# Mutating a nanobody against a bacterial DUF5069 protein

The starting design was a 126-residue nanobody (VHH) for which the model found no reliable placement on the target, a bacterial DUF5069 domain-containing protein or possibly one domain of it. All structures and binding effects described here were computed, and none was measured.

Target: MDLRTSRPRSPYATVGGIRFLPRTIDKMRAHLSGTAGDYVAHTGASRTIFRLFGISSGTFEEIVKANQTDEEILVALMGVKKLTPAEIDRFSNGLFMRVACWWLRNDCDPS

Starting nanobody: QVQLQESGGGLVQAGGSLRLSCAASGNTSSINGMGWYRQAPGKERELVASIFDPSSTGYADSVKGRFTISRDNAKNTVYLQMNSLKPEDTAVYYCAALSDEGYRSYYEDDNEPAYWGQGTQVTVSS

The predicted pose of the binder on its target:
């Protein structure tokens, strides 16, 4: 994905019910391909995903590098820290995530 | 803890421009994003602009095309360039920071970021 000419997925989008995760994956894929532009994959809003799983940005990078699909990435993340459905819901629908998604609501692929 | 200090407010004629600055200090590594809110007398505080990285920005509809938010990561400083100012832009402008240290399980019970500046007055005369 070339984020110099497109935008990542919506902050509201989910993989496995986890908001922000699709967007975070898009930014890391673009980083690995040298096409991130002004998007930052290792810090900023992506840190909320790293913190959710208790991993470093480097560990997230390796997981994205090693896996081809969003679902494979989720499986690998769950292998590091398994999240219950209740934990996922509280993260994705909690106040912090609602503010973050609202702040970024217009910075996404319009499709 | 994070401290936010706004500057750049003042009195300006309609159609004019101002640039607000917000410098962050303290535990700045915990800051996920920064933004600007404003509050006019007798009105609710509203989000004006937000930024996480140079291309991850948001704007209120009322300021799109007139206001631009930017960030200097080396100085932990956020700017709000306000052009084509109108009397209805008159407000106290507050810098805000969204911190992942405040993220614990989503039980913050308001829509507000973890840290606020003291505010800077912007007055647009007709």
């Amino acid at each position: 994905m070339d984020l110099r000419t497109s935008r990542p997925r919506s902050p509201y989008a989910t993989v496995g019910g986890i908001r922000f995760l699709p967007r975070t994956i898009d930014k890391m894929r673009a980083h690995l391909s040298g096409t991130a532009g002004d998007y930052v994959a290792h810090t900023g809003a992506s840190r909320t995903i790293f913190r959710l799983f208790g991993i470093s940005s480097g560990t997230f990078e390796e997981i994205v590098k090693a896996n081809q699909t969003d679902e494979e990435i989720l499986v690998a993340l769950m292998g590091v820290k398994k999240l219950t459905p209740a934990e996922i819901d509280r993260f994705s629908n909690g106040l912090f995530m609602r503010v973050a998604c609202w702040w970024l609501r217009n910075d996404c692929d319009p499709s | 803890q994070v401290q936010l200090q706004e500057s750049g407010g003042g009195l300006v004629q309609a159609g004019g421009s101002l640039r607000l600055s917000c410098a962050a200090s303290g535990n700045t590594s915990s800051i996920n994003g920064m933004g600007w809110y404003r509050q006019a007398p007798g009105k609710e505080r509203e989000l004006v602009a937000s930024i996480f990285d140079p291309s991850s920005t948001g704007y209120a509809d009322s300021v799109k095309g007139r206001f631009t938010i930017s960030r200097d990561n080396a100085k932990n400083t956020v700017y709000l360039q306000m052009n084509s100012l109108k009397p209805e832009d008159t407000a106290v402008y507050y810098c805000a920071a969204l911190s992942d240290e405040g993220y614990r399980s989503y039980y913050e019970d308001d829509n507000e970021p973890a840290y606020w500046g003291q505010g800077t007055q912007v007055t647009v005369s007709s």

Residues were numbered sequentially along each chain, without an antibody numbering scheme. Every mutation was made in the nanobody, on the running best at the time.

## I31->Q

This CDR1 variant came out behind the start in the prediction. Neither the hydrophobic nor the polar side chain gave a dependable pose, so no contact could explain the difference.

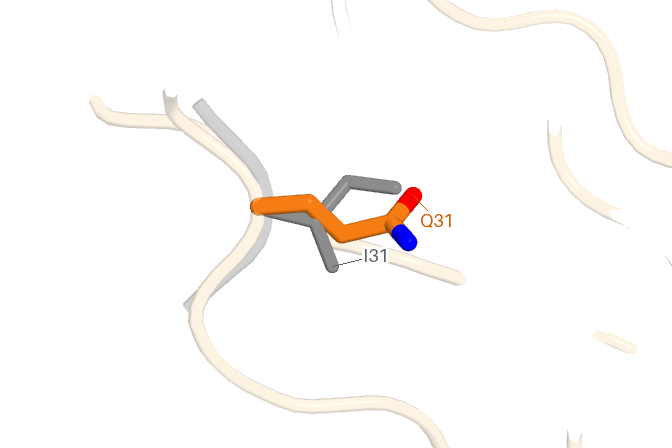
I31->Q, with the old binder laid onto the new pose and no target residue near enough to draw; close-ups show old side chains in gray, new ones in orange and target residues in blue. Only one of the repeated predictions is pictured each time, with dashes for its possible hydrogen bonds; the text goes by what most predictions agree on, which may be fewer bonds.

## S50->W

Computed binding went down with tryptophan at this CDR2 position. The nanobody still had no settled placement, leaving the cause unclear, and the start remained the running best.

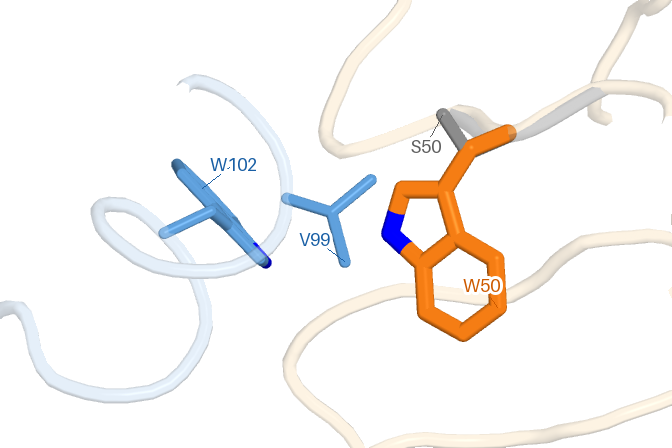
S50->W near target V99 and W102, with the old binder laid onto the new pose.

## S29->D

With this CDR1 mutation the nanobody was more likely to bind, by the model, and it became the running best. A credible pose appeared, with D29 making a backbone hydrogen bond to target R47. The added negative charge may have suited this arginine-bearing part of the target, although D29 formed no salt bridge.

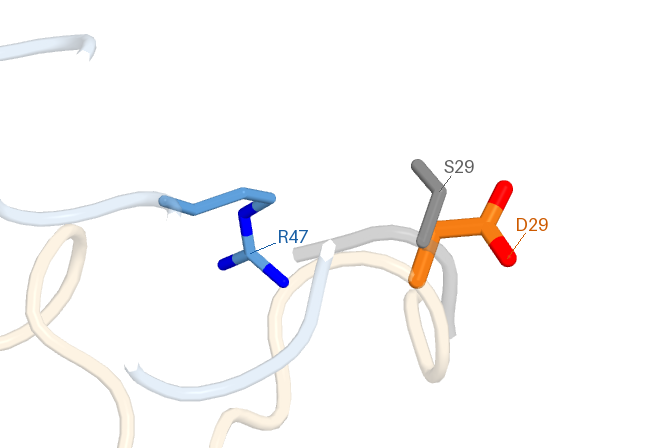
S29->D with target R47.

## F52->Q/S55->R/D100->N/Y103->R

The modelled interface deteriorated sharply, and the pose was lost. In CDR2, F52 had rested against target A45, A100, W103 and L104, and S55 against target D38 and Y39. In CDR3, D100 had formed salt bridges with target R47 and R51, while Y103 lay on target F96. Removing two aromatic rings and an acid while adding two arginines probably suited this greasy, positively charged surface poorly.

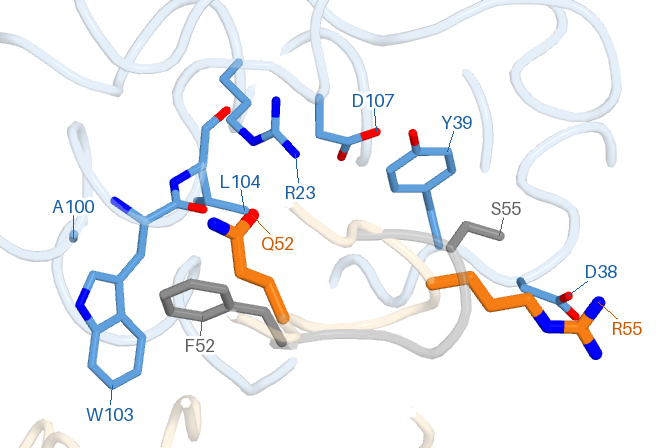
F52->Q and S55->R laid onto the earlier pose, with target residues including D38, Y39, W103 and L104.

## S55->G/R104->Y/Y107->S/P113->L

Computed binding rose greatly, and all four mutations were carried forward. Where S55 had only leaned on target D38 and Y39, G55 hydrogen-bonded to both through the backbone, perhaps because glycine let CDR2 approach more closely.

In CDR3, Y104 grazed target R51, L52 and R90, replacing an arginine with no lasting contact. S107 gave up the tyrosine's packing on target R90. L113 settled on target L95 and F96, whereas the proline had met target W103. No single mutation could be credited.

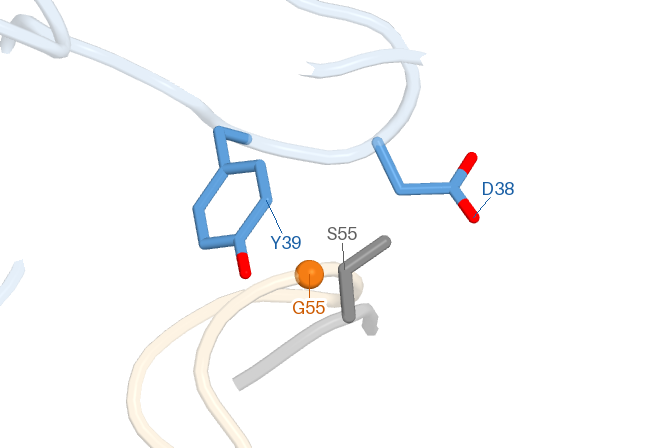
S55->G with target D38 and Y39.

## D110->V

This CDR3 mutation was predicted to be harmless but no real help, and it was not kept. Aspartate and valine alike only brushed target L95. A salt bridge appeared between nanobody E108 and target R98 without a net gain.

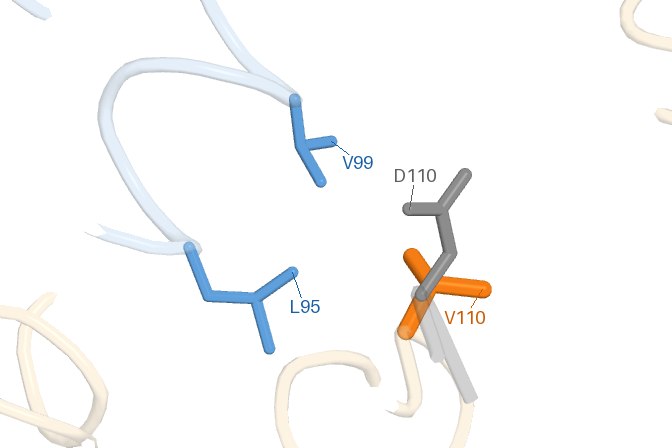
D110->V with target L95 and V99.

## S30->A/I31->P/D109->N/L113->W

The variant finished about level in the prediction, so the running best stood. In CDR1, A30 and P31 turned glancing contacts with target R47 into backbone hydrogen bonds, while D29 lost its own. In CDR3, N109 lost a faint contact with target L95, and W113 added target V99 to the leucine's partners, L95 and F96. Gains and losses may have cancelled.

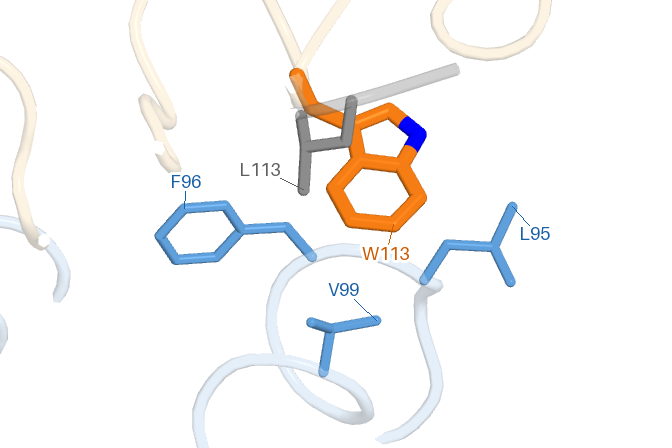
L113->W with target L95, F96 and V99.

## N32->Y

Tyrosine at this CDR1 position was predicted to be harmful and was dropped. N32 had hydrogen-bonded to the backbone of target G44 and sat against target F96. Y32 lost that bond and spread over target R47, T48 and F96, while nanobody Y104 gained packing on target R90. Despite the extra contact, the ring may have been too bulky here.

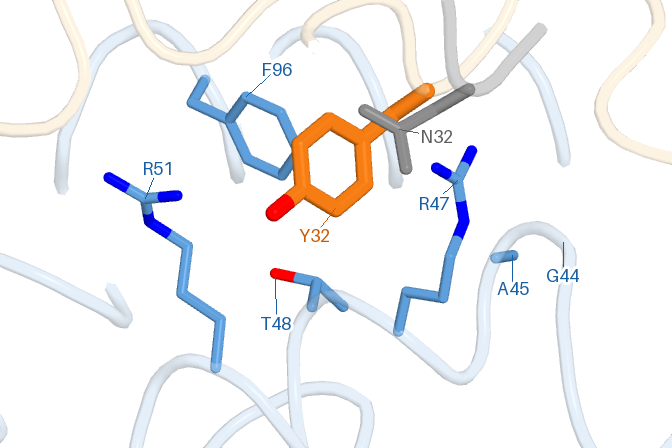
N32->Y with target residues including G44, R47, T48 and F96.

## N32->G/G35->T/L98->Y/Y106->K

This variant was far less likely to bind, by the model, and had no reliable pose. In CDR1, N32 had contacted target G44 and F96, and G35 had skimmed target W103. In CDR3, L98 had nestled among target F96, V99, A100 and W103, and Y106 had lain against target R90. Crowding that hydrophobic patch or placing lysine beside an arginine could each have contributed.

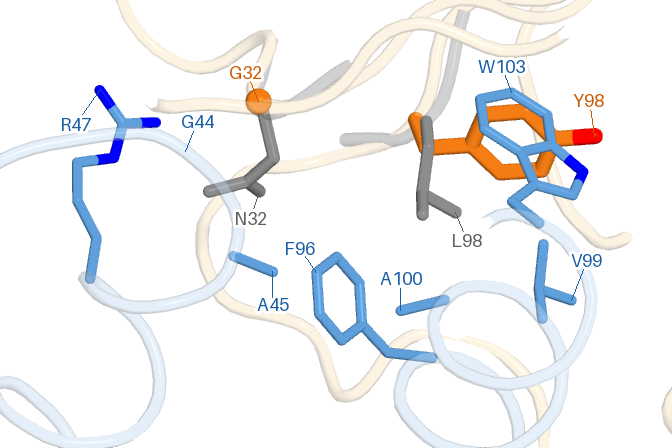
L98->Y and N32->G laid onto the earlier pose, with target residues including G44, F96, V99 and W103.

## D29->E/G35->L/A96->V

Computed binding fell steeply, and the placement became uncertain. D29 in CDR1 had supplied a backbone hydrogen bond to target R47. G35 in CDR1 and A96 in CDR3 both adjoined target W103, so enlarging them may have left too little room for its ring.

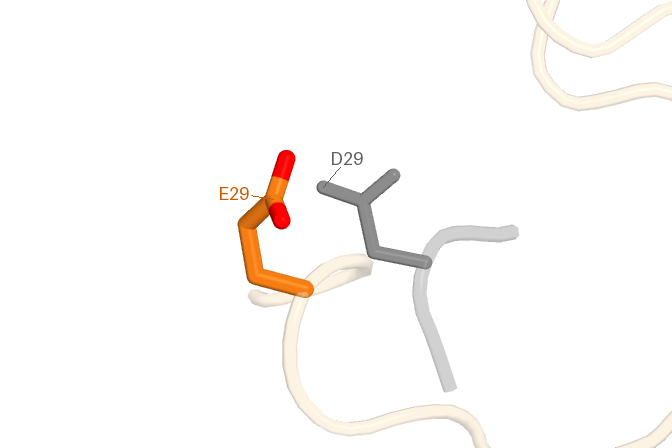
D29->E, with no target residue close enough to draw.

## N32->A

The modelled interface improved, making this the running best. A32 kept the packing on target F96 but gave up the asparagine's hydrogen bond to target G44, and nanobody D100 gained a backbone hydrogen bond to target R51. Taken with the tyrosine result, this suggested that a small side chain mattered more here than the bond to target G44.

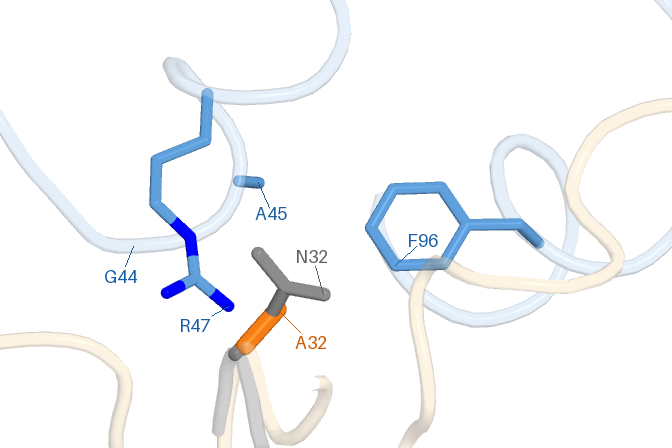
N32->A with target G44, A45, R47 and F96.

## I31->V/D53->E/P54->I

This variant came out far behind in the prediction, without a trustworthy pose. I31 in CDR1 had by then acquired a backbone hydrogen bond to target R47. In CDR2, D53 had formed a salt bridge with target K27 and touched target Y39 and V40, while P54 rested on target D38. Glutamate preserved the charge, so its extra length or the loss of proline's rigidity may have disturbed the loop.

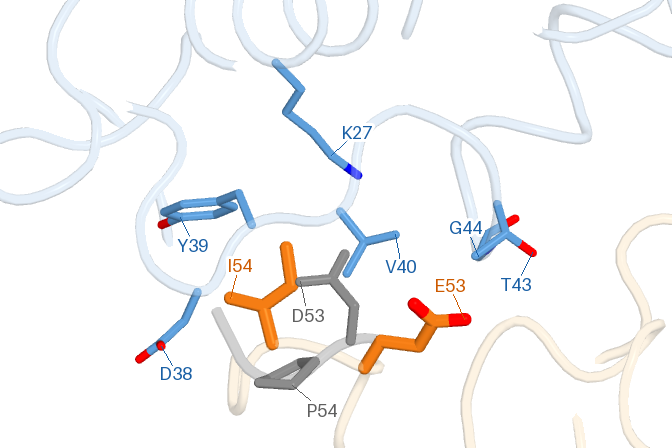
D53->E and P54->I with target residues including K27, D38, Y39 and V40.

## G58->F

This single CDR2 mutation was predicted to be very harmful. G58 had scarcely reached target W103, whereas F58 packed against target R105 and N106, and nanobody S56 gained a hydrogen bond to target D107. However, nanobody G55 lost its bonds to both target D38 and Y39. The ring apparently shifted CDR2 away from more valuable contacts.

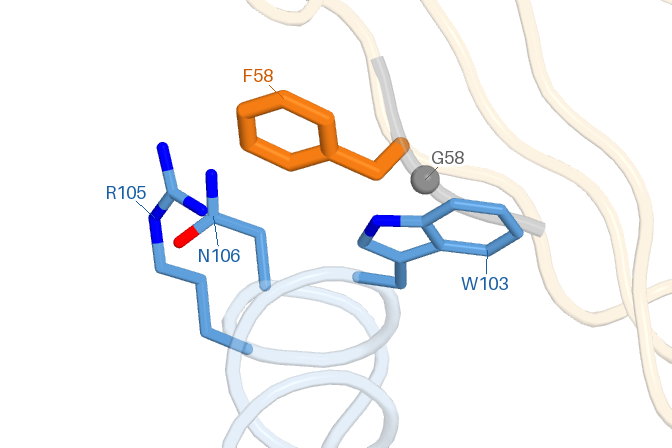
G58->F with target W103, R105 and N106.

## G55->D

Computed binding dropped sharply with this one CDR2 change, and no dependable pose remained. G55 had held target D38 and Y39 through backbone hydrogen bonds. Aspartate probably crowded that close approach and repelled the acidic target D38.

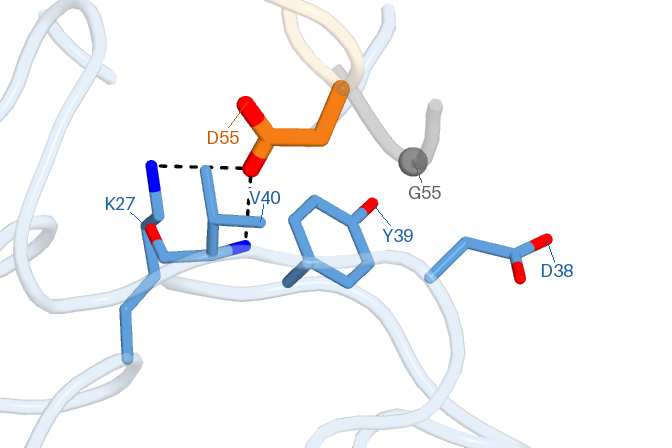
G55->D with target K27, D38, Y39 and V40.

## S56->L/L98->F/S105->T

The model judged this variant much less likely to bind and could not place it with confidence. S56 in CDR2 had lightly touched target R23, K27, Y39, L104 and D107. In CDR3, L98 had fitted against target F96, V99, A100 and W103, and S105 had brushed target G94 and L95. All three replacements were larger, which suggested crowding without identifying its source.

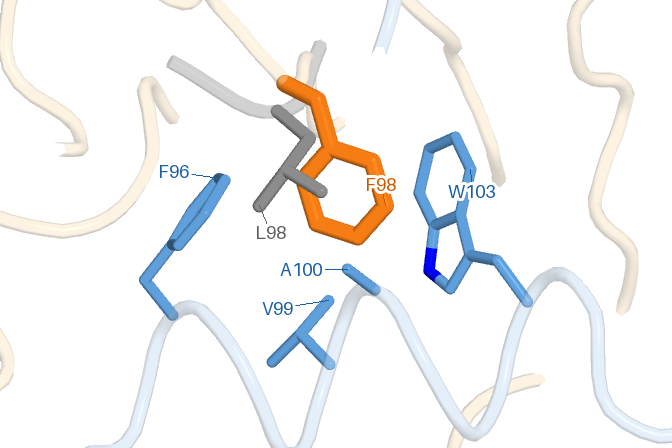
L98->F with target F96, V99, A100 and W103.

## S30->Q/G33->L/A96->I/Y103->H

The modelled interface deteriorated badly, again losing its pose. In CDR1, S30 had grazed target R47, and G33 target W103. In CDR3, A96 had packed on target W103, and Y103 on target T48, R51, F91 and F96. Added bulk around the target tryptophan was one plausible cause, and a smaller, more polar ring at nanobody position 103 was another.

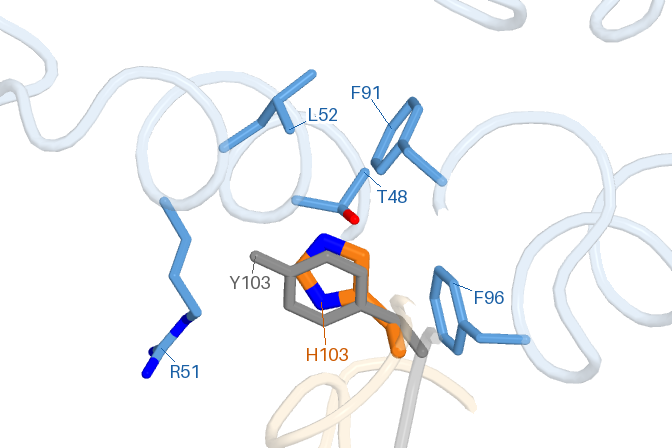
Y103->H with target T48, R51, L52, F91 and F96.

## G102->F/D110->E/A114->L

These CDR3 mutations came out ahead in the prediction and entered the running best. F102, like the glycine, made no lasting target contact, and E110 only skimmed target L95 and, newly, V99. L114 reached target W103, which the alanine had not. Nanobody Y104 gained a backbone hydrogen bond to target R90, and nanobody E108 a salt bridge with target R98. Covering more of the tryptophan plausibly helped, though no variant isolated it.

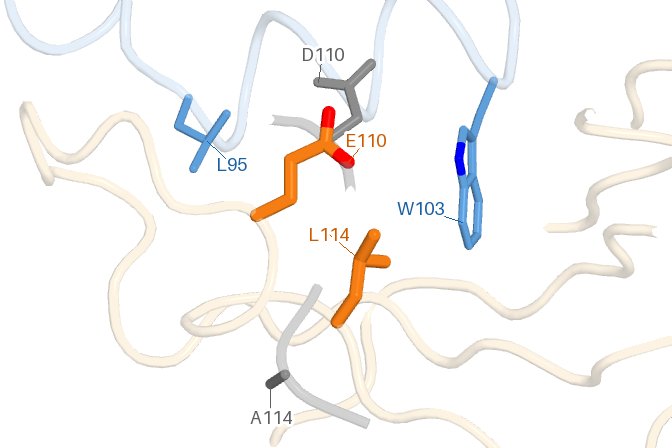
D110->E and A114->L with target L95 and W103, the old binder laid onto the new pose.

## D29->Q/I31->D/G55->I/E108->R

Computed binding went down a long way, and the variant was discarded. In CDR1, Q29 lost the backbone hydrogen bond to target R47, while D31 traded its own for a salt bridge with that arginine. In CDR2, I55 merely packed on target D38 and Y39, without glycine's hydrogen bonds. In CDR3, the charge reversal to R108 removed the salt bridge with target R98.

Nanobody A32, F52 and D53 also lost some packing. New hydrogen bonds from nanobody S56 and Y59 to target D107 and R105 evidently did not compensate.

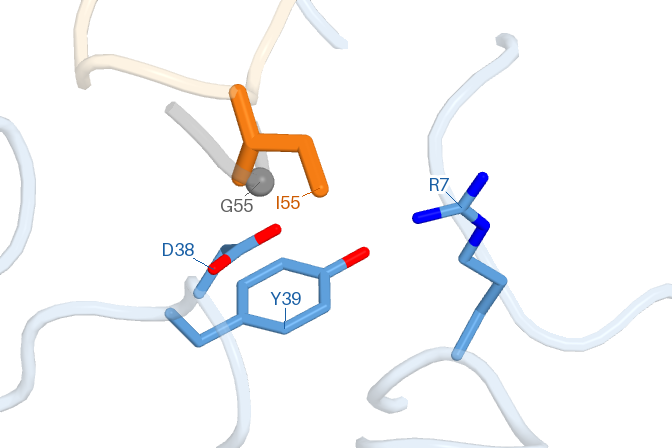
G55->I with target R7, D38 and Y39.

## The overall best design

The best design carried S29->D/N32->A/S55->G/G102->F/R104->Y/Y107->S/D110->E/P113->L/A114->L. It had a confidently modelled interface and was far more likely to bind than the start, by the model.

Final nanobody: QVQLQESGGGLVQAGGSLRLSCAASGNTDSIAGMGWYRQAPGKERELVASIFDPGSTGYADSVKGRFTISRDNAKNTVYLQMNSLKPEDTAVYYCAALSDEFYYSYSEDENELLYWGQGTQVTVSS

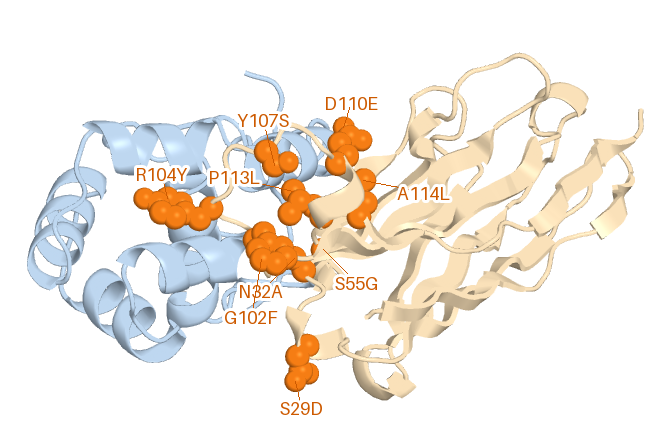
The final complex, with the target in pale blue, the nanobody in pale orange and side chains that differ from the start as orange spheres.

## What the predictions favored against this target

The predictions favored close hydrophobic cover of the helical patch formed by target L95, F96, V99, A100 and W103. Nanobody F52, L98, L113 and L114 supplied it, with small alanines at 32 and 96. Framework Y37 and L47, together with S50 in CDR2, also met target W103. Nanobody tyrosines 103, 104 and 106 covered the neighboring surface around target R51, R90 and F91.

Acidic side chains matched the surrounding positive charges: nanobody D100 paired with target R47 and R51, D53 with target K27, and E108 with target R98. Aspartate at nanobody position 29 was predicted to help on its own. Glycine suited nanobody position 55, where the backbone bonded to the target's D38–Y39 loop.

The clearest things to avoid, by the model, were an aromatic ring at nanobody position 32 or 58 and aspartate at 55. Enlarging nanobody residues 33, 35, 96 or 98, or removing the paired acids, also looked unfavorable, though only in combined variants. Extra contacts were a poor trade when they came at the cost of CDR2's backbone hydrogen bonds.